# Fitting an antibody to ribosomal protein S27

The binder covers a largely hydrophobic strand of the target, along with the loops and helices beside it. The target is ribosomal protein S27 from Alphaproteobacteria, possibly a single domain of it, and the binder is an antibody Fv. All structures and outcomes here are model predictions, untested by experiment.

Target: MLTALVLVCSIVATPDLRNCDALNARIVMLVPQAYESPVTCAMHGQAYLAETAIGRALSGNDRVKIVCLRQEALNELIAKLPNQ

Starting design: VH: QVQLVQSGAEVKKPGSSVKVSCKASGGTFGILLFGWVRQAPGQGLEWVGSVILLRGTANYARKFQGRVTITADKSSNIAYMELTSLRFEDTAVYYCARALLIEDGGRIILFPGVLHVWGQGTTVTVSS VL: QSALTQPPSASGSPGQSVTISCTGTYNDADVGNGASWYQQHAGKVPKLMIFENSMRPSGVPDRFSGSKSGNTASLTVSGLQAEDEADYYCSSPLGNGHSLVFGGGTKLTVL

Predicted complex (target, then binder):
Amino acid sequence: MLTALVLVCSIVATPDLRNCDALNARIVMLVPQAYESPVTCAMHGQAYLAETAIGRALSGNDRVKIVCLRQEALNELIAKLPNQ
Amino acid sequence: QVQLVQSGAEVKKPGSSVKVSCKASGGTFGILLFGWVRQAPGQGLEWVGSVILLRGTANYARKFQGRVTITADKSSNIAYMELTSLRFEDTAVYYCARALLIEDGGRIILFPGVLHVWGQGTTVTVSS
Amino acid sequence: QSALTQPPSASGSPGQSVTISCTGTYNDADVGNGASWYQQHAGKVPKLMIFENSMRPSGVPDRFSGSKSGNTASLTVSGLQAEDEADYYCSSPLGNGHSLVFGGGTKLTVL
């Protein structure tokens, strides 16, 4: 099962999108749902971004990278999240 | 509500080192970015550096490169900033701050460059 | 000198509007990467007022608004009140995405 990590990077900071990662992204989004395939995961990551006010406000200097991780790998990258 | 509590004031001699701690409580500690910002008396805010707990890497302002080490301990929820070879101009209040995190419909949105929750500050005085 | 330029002071009378500018230099800050604004009362810790050029965190009144035009971000305080007297700092990521810079600050006086 795969979960989407949506990265919004600046073309100024990372002209080469291969270098966009969680260390240099200006916005990092975590999609809580799990998907069976890389294609489905990537599609839902893009759809989530498009649904947010942030995604609708992106400029021509913004670049989007979707990283699909196994849930176990994502959980290792995340400490305890806010509960309330 | 997350709160950041910093260690107490320090008086140090030139050439020595100081290590300031910042404990997060009441919230989540994970892919969060802790920034360190200082403010000399009567002066503006100056970014010192940040650590990204997701990978345990730190990034420093150029003027502090080689003298500052920023670390964090995920298990204790404590971030640290150590500044070595202290000079008189290092006299300042040192703040830790946590990056903005917004929950939206069960989803998490992190803004690594936006400092939202601030500690109370730690006064470091460098004098002979 | 800071890579973000702010006027050192600004003033207005109660009920008026004041706008504080923040301009990046050619090779340093790009306020299009999401400018933030911080309010600091004397002797207090900074408080985030605006992020992503124009967004307000919960609890910040809507008389604080932000905008961007070109490489200049602006903070507008409308309906000016005595408690708005404070220092205001803009901030933006530098070119590597994680290096922050603060403007020199603007002291807002309410006359």
């Amino acid at each position: 099962m795969l979960t989407a990590l949506v990265l919004v990077c600046s073309i100024v900071a990372t002209p080469d999108l291969r270098n966009c990662d969680a260390l240099n992204a200006r916005i990092v989004m975590l999609v809580p749902q799990a998907y069976e395939s890389p294609v489905t995961c990537a599609m839902h990551g893009q759809a989530y971004l498009a649904e947010t006010a942030i995604g609708r406000a992106l400029s021509g200097n913004d670049r989007v990278k979707i990283v699909c991780l196994r849930q176990e790998a994502l959980n290792e990258l995340i400490a305890k999240l806010p509960n309330q | 509500q997350v709160q950041l509590v910093q260690s107490g004031a320090e008086v140090k001699k030139p050439g020595s080192s100081v290590k300031v701690s910042c404990k997060a409580s009441g919230g989540t500690f994970g892919i969060l970015l802790f920034g360190w910002v200082r403010q000399a008396p009567g002066q503006g805010l100056e970014w010192v550096g940040s650590v990204i707990l997701l990978r345990g890497t730190a990034n420093y302002a150029r003027k502090f490169q080689g003298r500052v080490t920023i670390t964090a301990d995920k298990s204790s929820n404590i971030a640290y900033m150590e500044l070595t070879s202290l000079r008189f101009e290092d006299t300042a209040v040192y703040y830790c701050a946590r990056a903005l995190l917004i929950e939206d419909g069960g989803r998490i949105i992190l803004f690594p460059g936006v400092l939202h929750v601030w500690g109370q500050g730690t006064t470091v005085t460098v004098s002979s | 000198q800071s890579a973000l330029t702010q006027p050192p002071s600004a003033s207005g009378s109660p009920g008026q509007s004041v706008t504080i500018s923040c301009t990046g230099t050619y090779n340093d800050a790009d306020v299009g990467n999401g400018a933030s604004w911080y309010q600091q009362h004397a002797g207090k810790v900074p408080k985030l007022m605006i992020f992503e050029n124009s967004m307000r965190p919960s609890g910040v009144p809507d008389r604080f608004s932000g905008s961007k035009s070109g490489n200049t971000a602006s903070l507008t305080v409308s309906g000016l009140q005595a408690e708005d007297e404070a220092d205001y700092y803009c901030s933006s990521p530098l070119g590597n995405g994680h290096s922050l810079v603060f403007g020199g600050g603007t002291k807002l006086t309410v006359l």

Numbering runs sequentially along each chain, and binder residues are marked VH or VL. Each variant is built on, and compared with, the template: the best design so far.

## The VH loops

What does VH L54F do in CDR-H2?

Prediction: The effect is neutral, and the template stays. VH Leu54 touches target Leu77, whereas phenylalanine finds no lasting partner, suggesting that this contact contributes little.

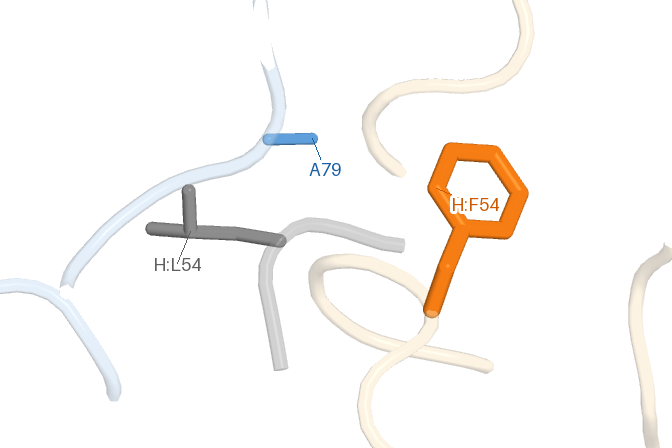
VH L54F near target Ala79, with the old binder overlaid on the new pose; in close-ups, old side chains are gray, new ones orange and target residues blue. In every panel, a dashed line is a polar contact in that particular model; the text follows the consensus of the predictions, so the two can differ.

How does VH P112E fare in CDR-H3?

Prediction: The effect is strongly negative. VH Pro112 rests against target Arg26, but with glutamate the binder cannot be placed reliably. An acid might seem a natural partner for arginine, yet Arg26 already pairs with VL Glu52, and a second negative charge may be unwelcome.

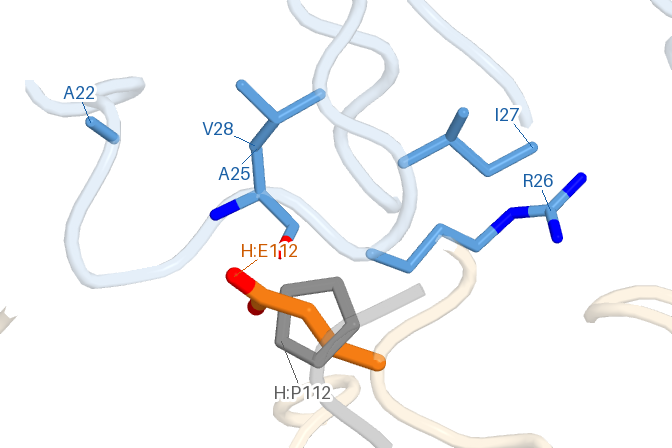
VH P112E with target Ala22 and Ala25 through Val28.

What follows from VH I108F + VL G95D?

Prediction: The pair has a large negative effect. VH Phe108 keeps isoleucine's backbone hydrogen bond and packing with target Leu30 but loses target Leu81. VL Asp95 gives up glycine's faint contact with target Val12 and Ala13, although VL Asn96 now reaches Ala13. Either replacement could be responsible.

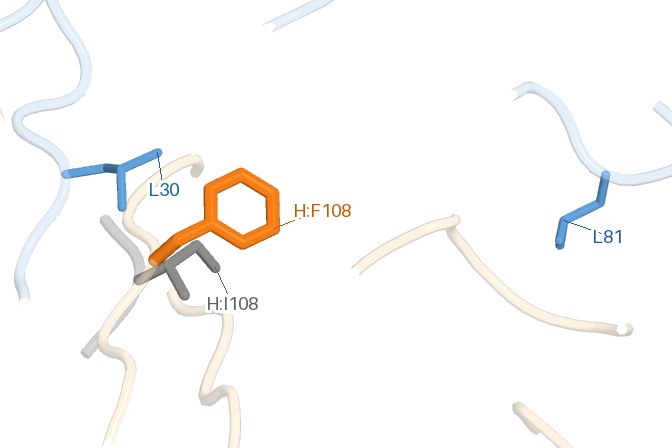
VH I108F with target Leu30 and Leu81.

## The VL side and the rim

How does CDR-L3 respond to VL G95I + H98L?

Prediction: The effect is about neutral, so neither is kept. VL Ile95 settles against target Val12. VL Leu98 still touches target Asn24, but loses histidine's packing with target Leu23 and its hydrogen bonds to both backbones. VH Arg107 also leaves target Pro32. Gains and losses may cancel.

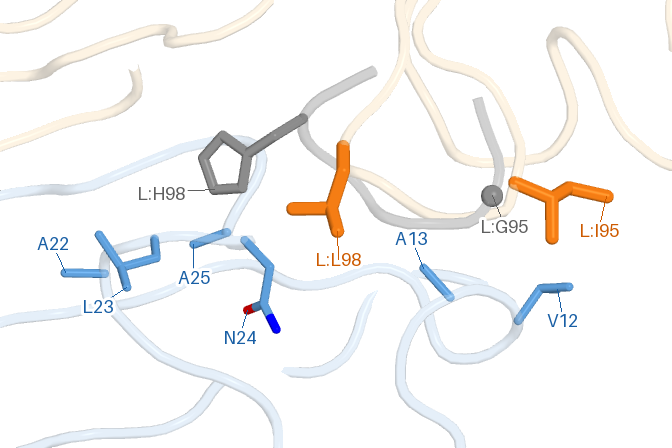
VL G95I + H98L with target Val12, Ala13, Leu23 and Asn24.

What happens with VL N33W in CDR-L1?

Prediction: Its effect is negative. Asparagine only grazes target Ser10 and Arg26, while tryptophan lies against Val12 and Arg26 and makes a backbone hydrogen bond to the latter. These added contacts do not explain the setback.

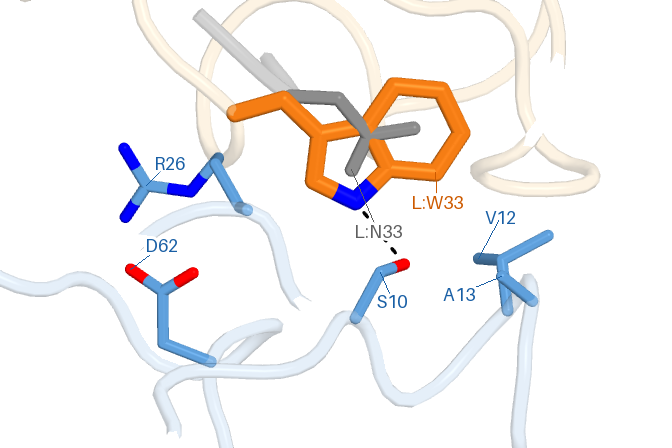
VL N33W with target Ser10, Val12 and Arg26.

And VH R55I + VL H98Y, around target Leu23?

Prediction: The effect is negative. VH Ile55 only brushes Leu23, which arginine's longer chain packs against. VL Tyr98 retains contact with target Leu23 and Asn24 but lacks histidine's hydrogen bonds. The binder shifts, and VH Arg107 loses target Pro32. Since leucine also drops those bonds in a neutral variant, their loss may not be the whole explanation.

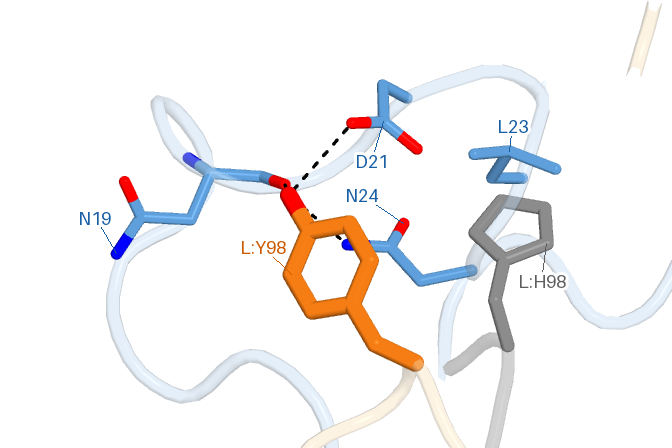
VL H98Y with target Leu23 and Asn24, the old binder overlaid on the new pose.

What comes of VH I31D in CDR-H1?

Prediction: There is no appreciable effect, and the template stands. Neither side chain makes consistent contact with the target in this pose, which probably leaves room for a charge.

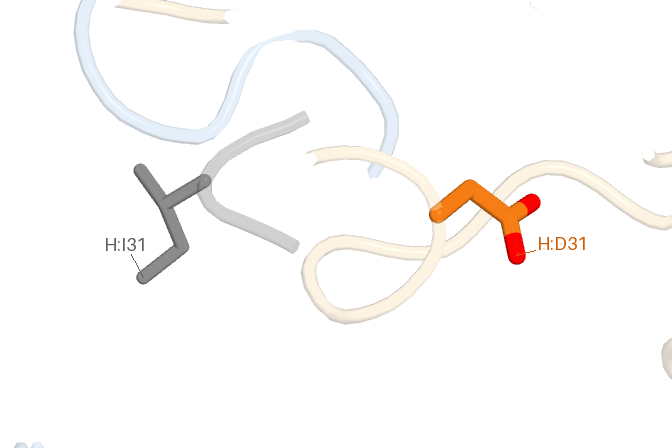
VH I31D, with the old binder overlaid on the new pose and no target residue close enough to draw.

What does VL E52F change in CDR-L2?

Prediction: This replacement has a negative effect. VL Glu52 forms a salt bridge with target Arg26; phenylalanine instead meets target Ile27 and Ile54, and VH Arg107 loses target Pro32. The new hydrophobic contacts apparently cannot make up for the charge pair.

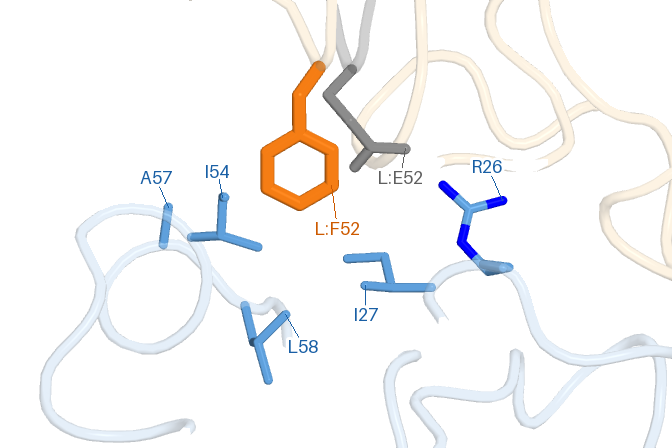
VL E52F with target Arg26, Ile27 and Ile54.

## CDR-H3 along the target strand

How does VH L110V + VL G97H compare?

Prediction: The effect comes out negative. VH Val110 preserves the backbone hydrogen bond with target Val28 but loses leucine's packing there, plausibly because it is shorter. VL His97 lacks glycine's slight contact with target Ala13 and Asn24. Elsewhere, VH Arg107 trades target Pro32 for Met29, and VL Asn96 gains Ala13. The cost cannot be assigned to one replacement.

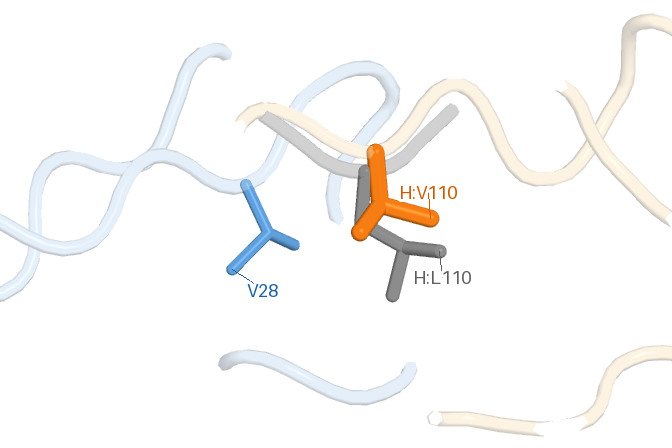
VH L110V with target Val28.

What about VH T57N + F111S?

Prediction: The negative effect is large, and no dependable pose emerges. In the template, VH Thr57 only skims target Leu23, while VH Phe111 covers target Ile27 and Ile54. Swapping that ring for a small polar group is the likelier cause, though it is not tested alone.

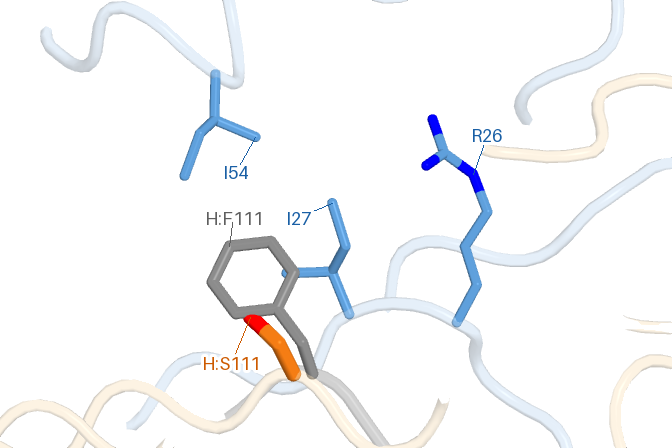
VH F111S with target Arg26, Ile27 and Ile54, the variant overlaid on the earlier pose.

What results from VH T57S + R107T?

Prediction: The effect is positive, and this variant becomes the template. VH Ser57 stays at the fringe of target Leu23. VH Arg107 lies against target Pro32 and Tyr48; threonine keeps only Tyr48 but adds a hydrogen bond to it. Meanwhile VH Phe111 loses target Ile54, and VL His98 stops packing against target Asn24. A neutral side chain may suit the largely nonpolar patch around Tyr48, but the credit belongs to the pair.

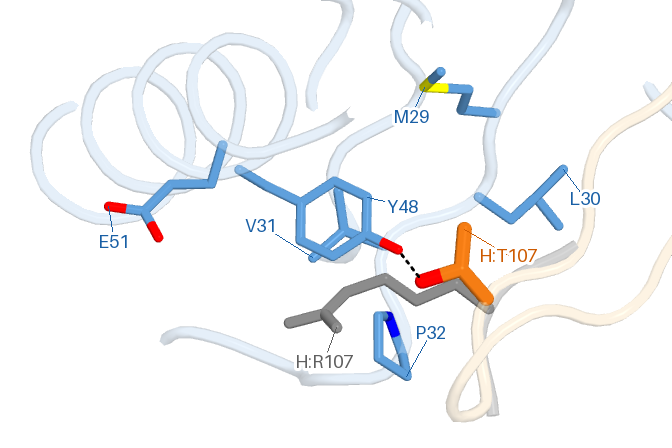
VH R107T with target Met29, Pro32 and Tyr48.

Where does VH T107V + I109Y lead?

Prediction: Together they have a negative effect. VH Val107 touches target Met29 and Tyr48 but cannot offer threonine's hydrogen bond. VH Tyr109 contacts target Met29 and Ile54, as isoleucine does, and VH Ile52 gains target Ala22. The missing hydroxyl or the bulkier ring could each be costly.

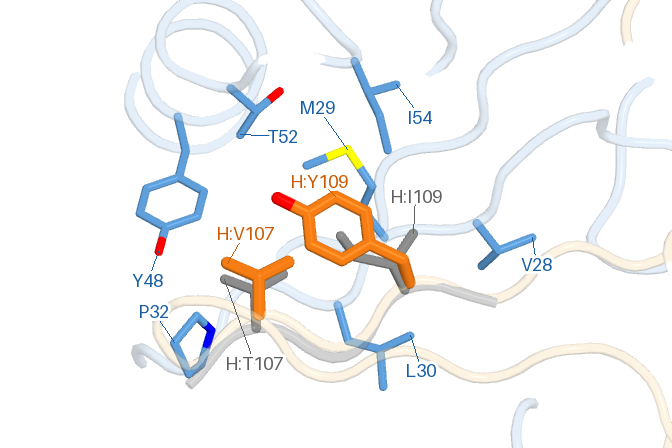
VH T107V + I109Y with target Met29, Tyr48 and Ile54.

How does the interface take VH L32I + P112V?

Prediction: The net effect is negative. VH residue 32 goes from grazing target Ala79 to meeting Pro82. VH Pro112 only lightly touches the target in this template, whereas valine packs against Arg26 and, having the amide hydrogen that proline lacks, bonds to its backbone. The pose moves, and VH Phe111 and VL Met55 regain target Ile54, as VL His98 does Asn24. These gains leave the outcome unexplained.

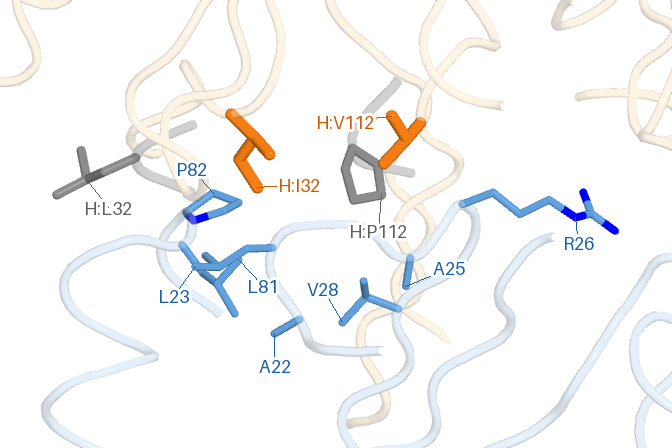
VH L32I + P112V with target Arg26, Leu81 and Pro82.

## The two ends of the strand

What is the effect of VH T107M + VL A29V?

Prediction: It is positive, and both replacements enter the template. VH Met107 gives up the hydrogen bond to target Tyr48 but spreads across Met29, Leu30, Val31 and Tyr48. VL residue 29 has no stable target contact before or after. The binder repositions, bringing VH Phe111 and VL Met55 against target Ile54 and giving VL Asn33 a backbone hydrogen bond to target Arg26. Methionine's flexible, nonpolar reach is a plausible reason, although VL Val29 could act indirectly.

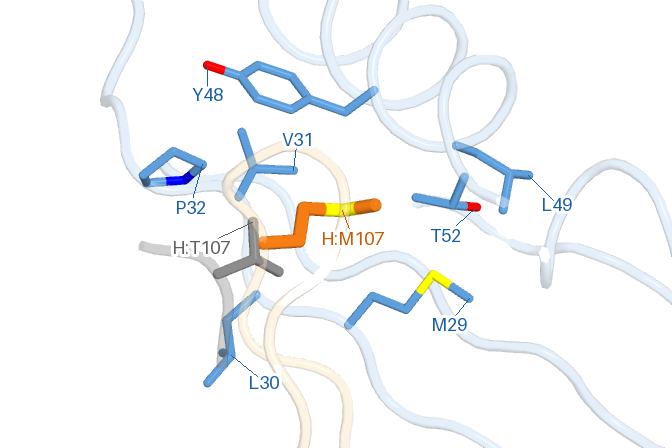
VH T107M with target Met29, Leu30, Val31 and Tyr48.

How does VH P112R turn out?

Prediction: A positive effect makes this the new template. Proline only brushes target Ala25 through Ile27. Arginine hydrogen-bonds to the backbones of target Ala22 and Ala25, packs against Leu23 and Arg26, and pairs its own backbone with Arg26. The pose adjusts, and VH Leu32 loses target Leu81. The valine variant also makes the backbone pairing, so the advantage probably comes from arginine's long side chain donating hydrogen bonds to backbone carbonyls, which neither valine nor glutamate can do.

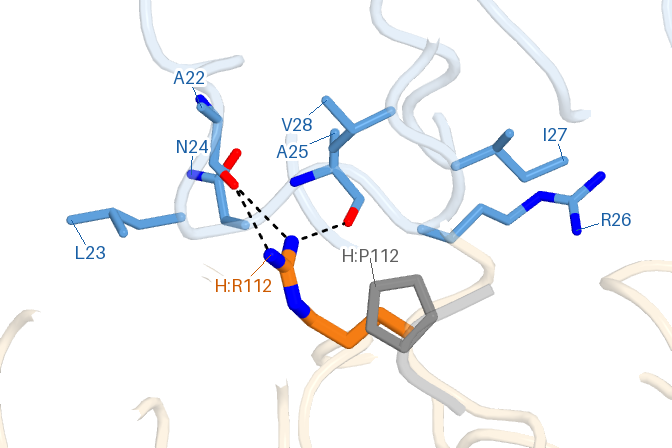
VH P112R with target Ala22, Leu23, Ala25 and Arg26.

## The C-terminal stretch and the Tyr48 patch

What does VH F29D do in CDR-H1?

Prediction: The effect is negative. VH Phe29 now lies against target Lys80 and Leu81, and aspartate holds neither, despite lysine's opposite charge. The binder shifts so that VH Leu32 meets Leu81 and VH Leu101 meets target Pro82, apparently without replacing the ring's hydrophobic contribution.

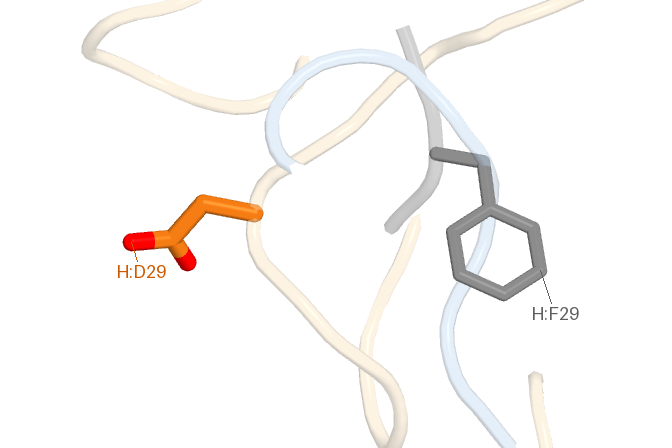
VH F29D, with the old binder overlaid on the new pose and no target residue near enough to show.

What happens with VH F29H + D104S?

Prediction: This pair's effect is sharply negative. VH His29 touches target Pro82 instead of Lys80 and Leu81, and VH Ser104 loses aspartate's marginal contact with target Thr52. VH Arg112 switches a hydrogen bond from the backbone of target Ala22 to that of Leu23. A more polar ring may suit this site poorly, but the serine could share the blame.

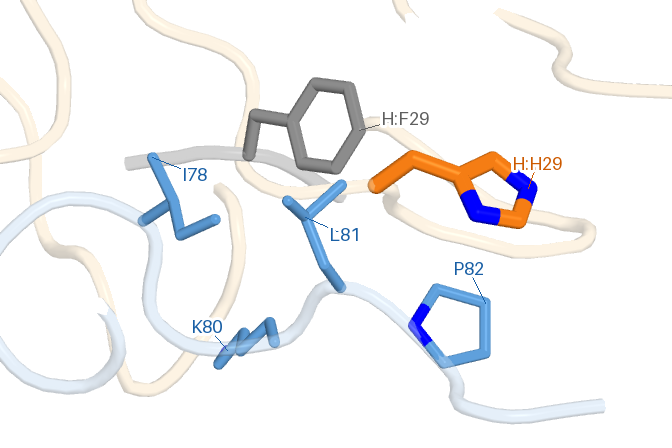
VH F29H with target Lys80, Leu81 and Pro82.

How does VH G106I fare in CDR-H3?

Prediction: A large negative effect follows. Glycine scarcely reaches target Pro32, while isoleucine contacts Pro32, Gln33 and Tyr48, and neighboring VH Met107 loses target Leu30. The branched side chain may crowd methionine or prevent a loop shape that glycine allows.

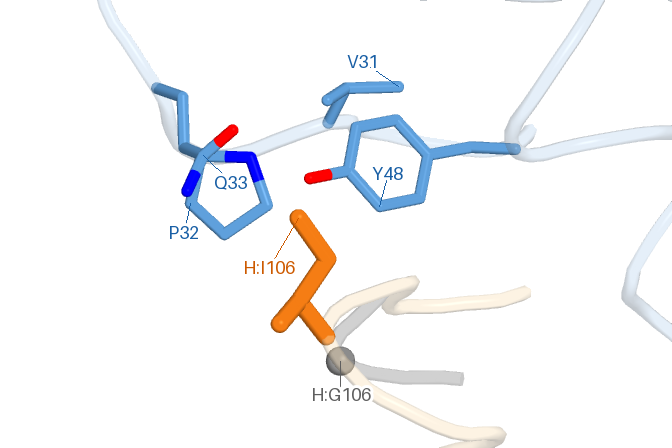
VH G106I with target Pro32, Gln33 and Tyr48.

## What the target wants

The best design carries VH T57S + R107M + P112R and VL A29V. It is predicted to be far better than the start, and its interface is modelled with confidence.

Final design: VH: QVQLVQSGAEVKKPGSSVKVSCKASGGTFGILLFGWVRQAPGQGLEWVGSVILLRGSANYARKFQGRVTITADKSSNIAYMELTSLRFEDTAVYYCARALLIEDGGMIILFRGVLHVWGQGTTVTVSS VL: QSALTQPPSASGSPGQSVTISCTGTYNDVDVGNGASWYQQHAGKVPKLMIFENSMRPSGVPDRFSGSKSGNTASLTVSGLQAEDEADYYCSSPLGNGHSLVFGGGTKLTVL

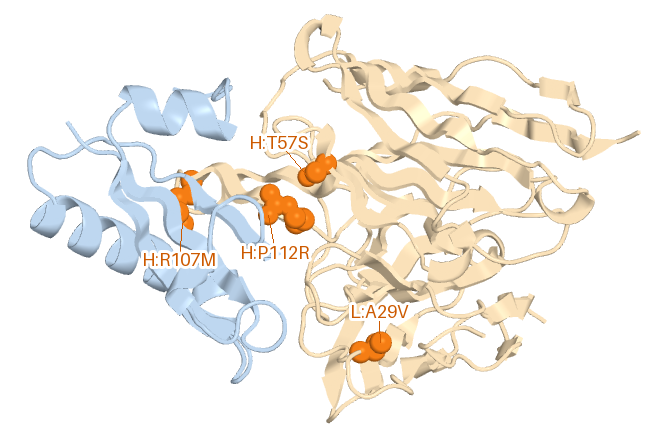
The final complex, with the target pale blue, the binder pale orange and side chains that differ from the start as orange spheres.

The predictions favor a CDR-H3 that pairs with the target strand, joining the backbones of VH Ile108, Leu110 and Arg112 to target Leu30, Val28 and Arg26. Hydrophobic side chains cover the surface around it: VH Met107 at the Tyr48 patch, VH Ile109 at target Met29 and Ile54, and VH Phe111 at target Ile27 and Ile54. Much of this evidence comes from paired replacements.

Single replacements give firmer guidance, favoring arginine at VH 112 to reach the target backbone, glutamate at VL 52 opposite target Arg26, phenylalanine at VH 29 against target Lys80 and Leu81, and glycine at VH 106.

The predictions argue against acids at VH 29 or 112 and added bulk at VH 106 or VL 33. They also counsel caution with smaller side chains at VH 110 or 111 and aromatic rings at VH 108 or 109. On this surface, extra contacts alone do not reliably improve a design.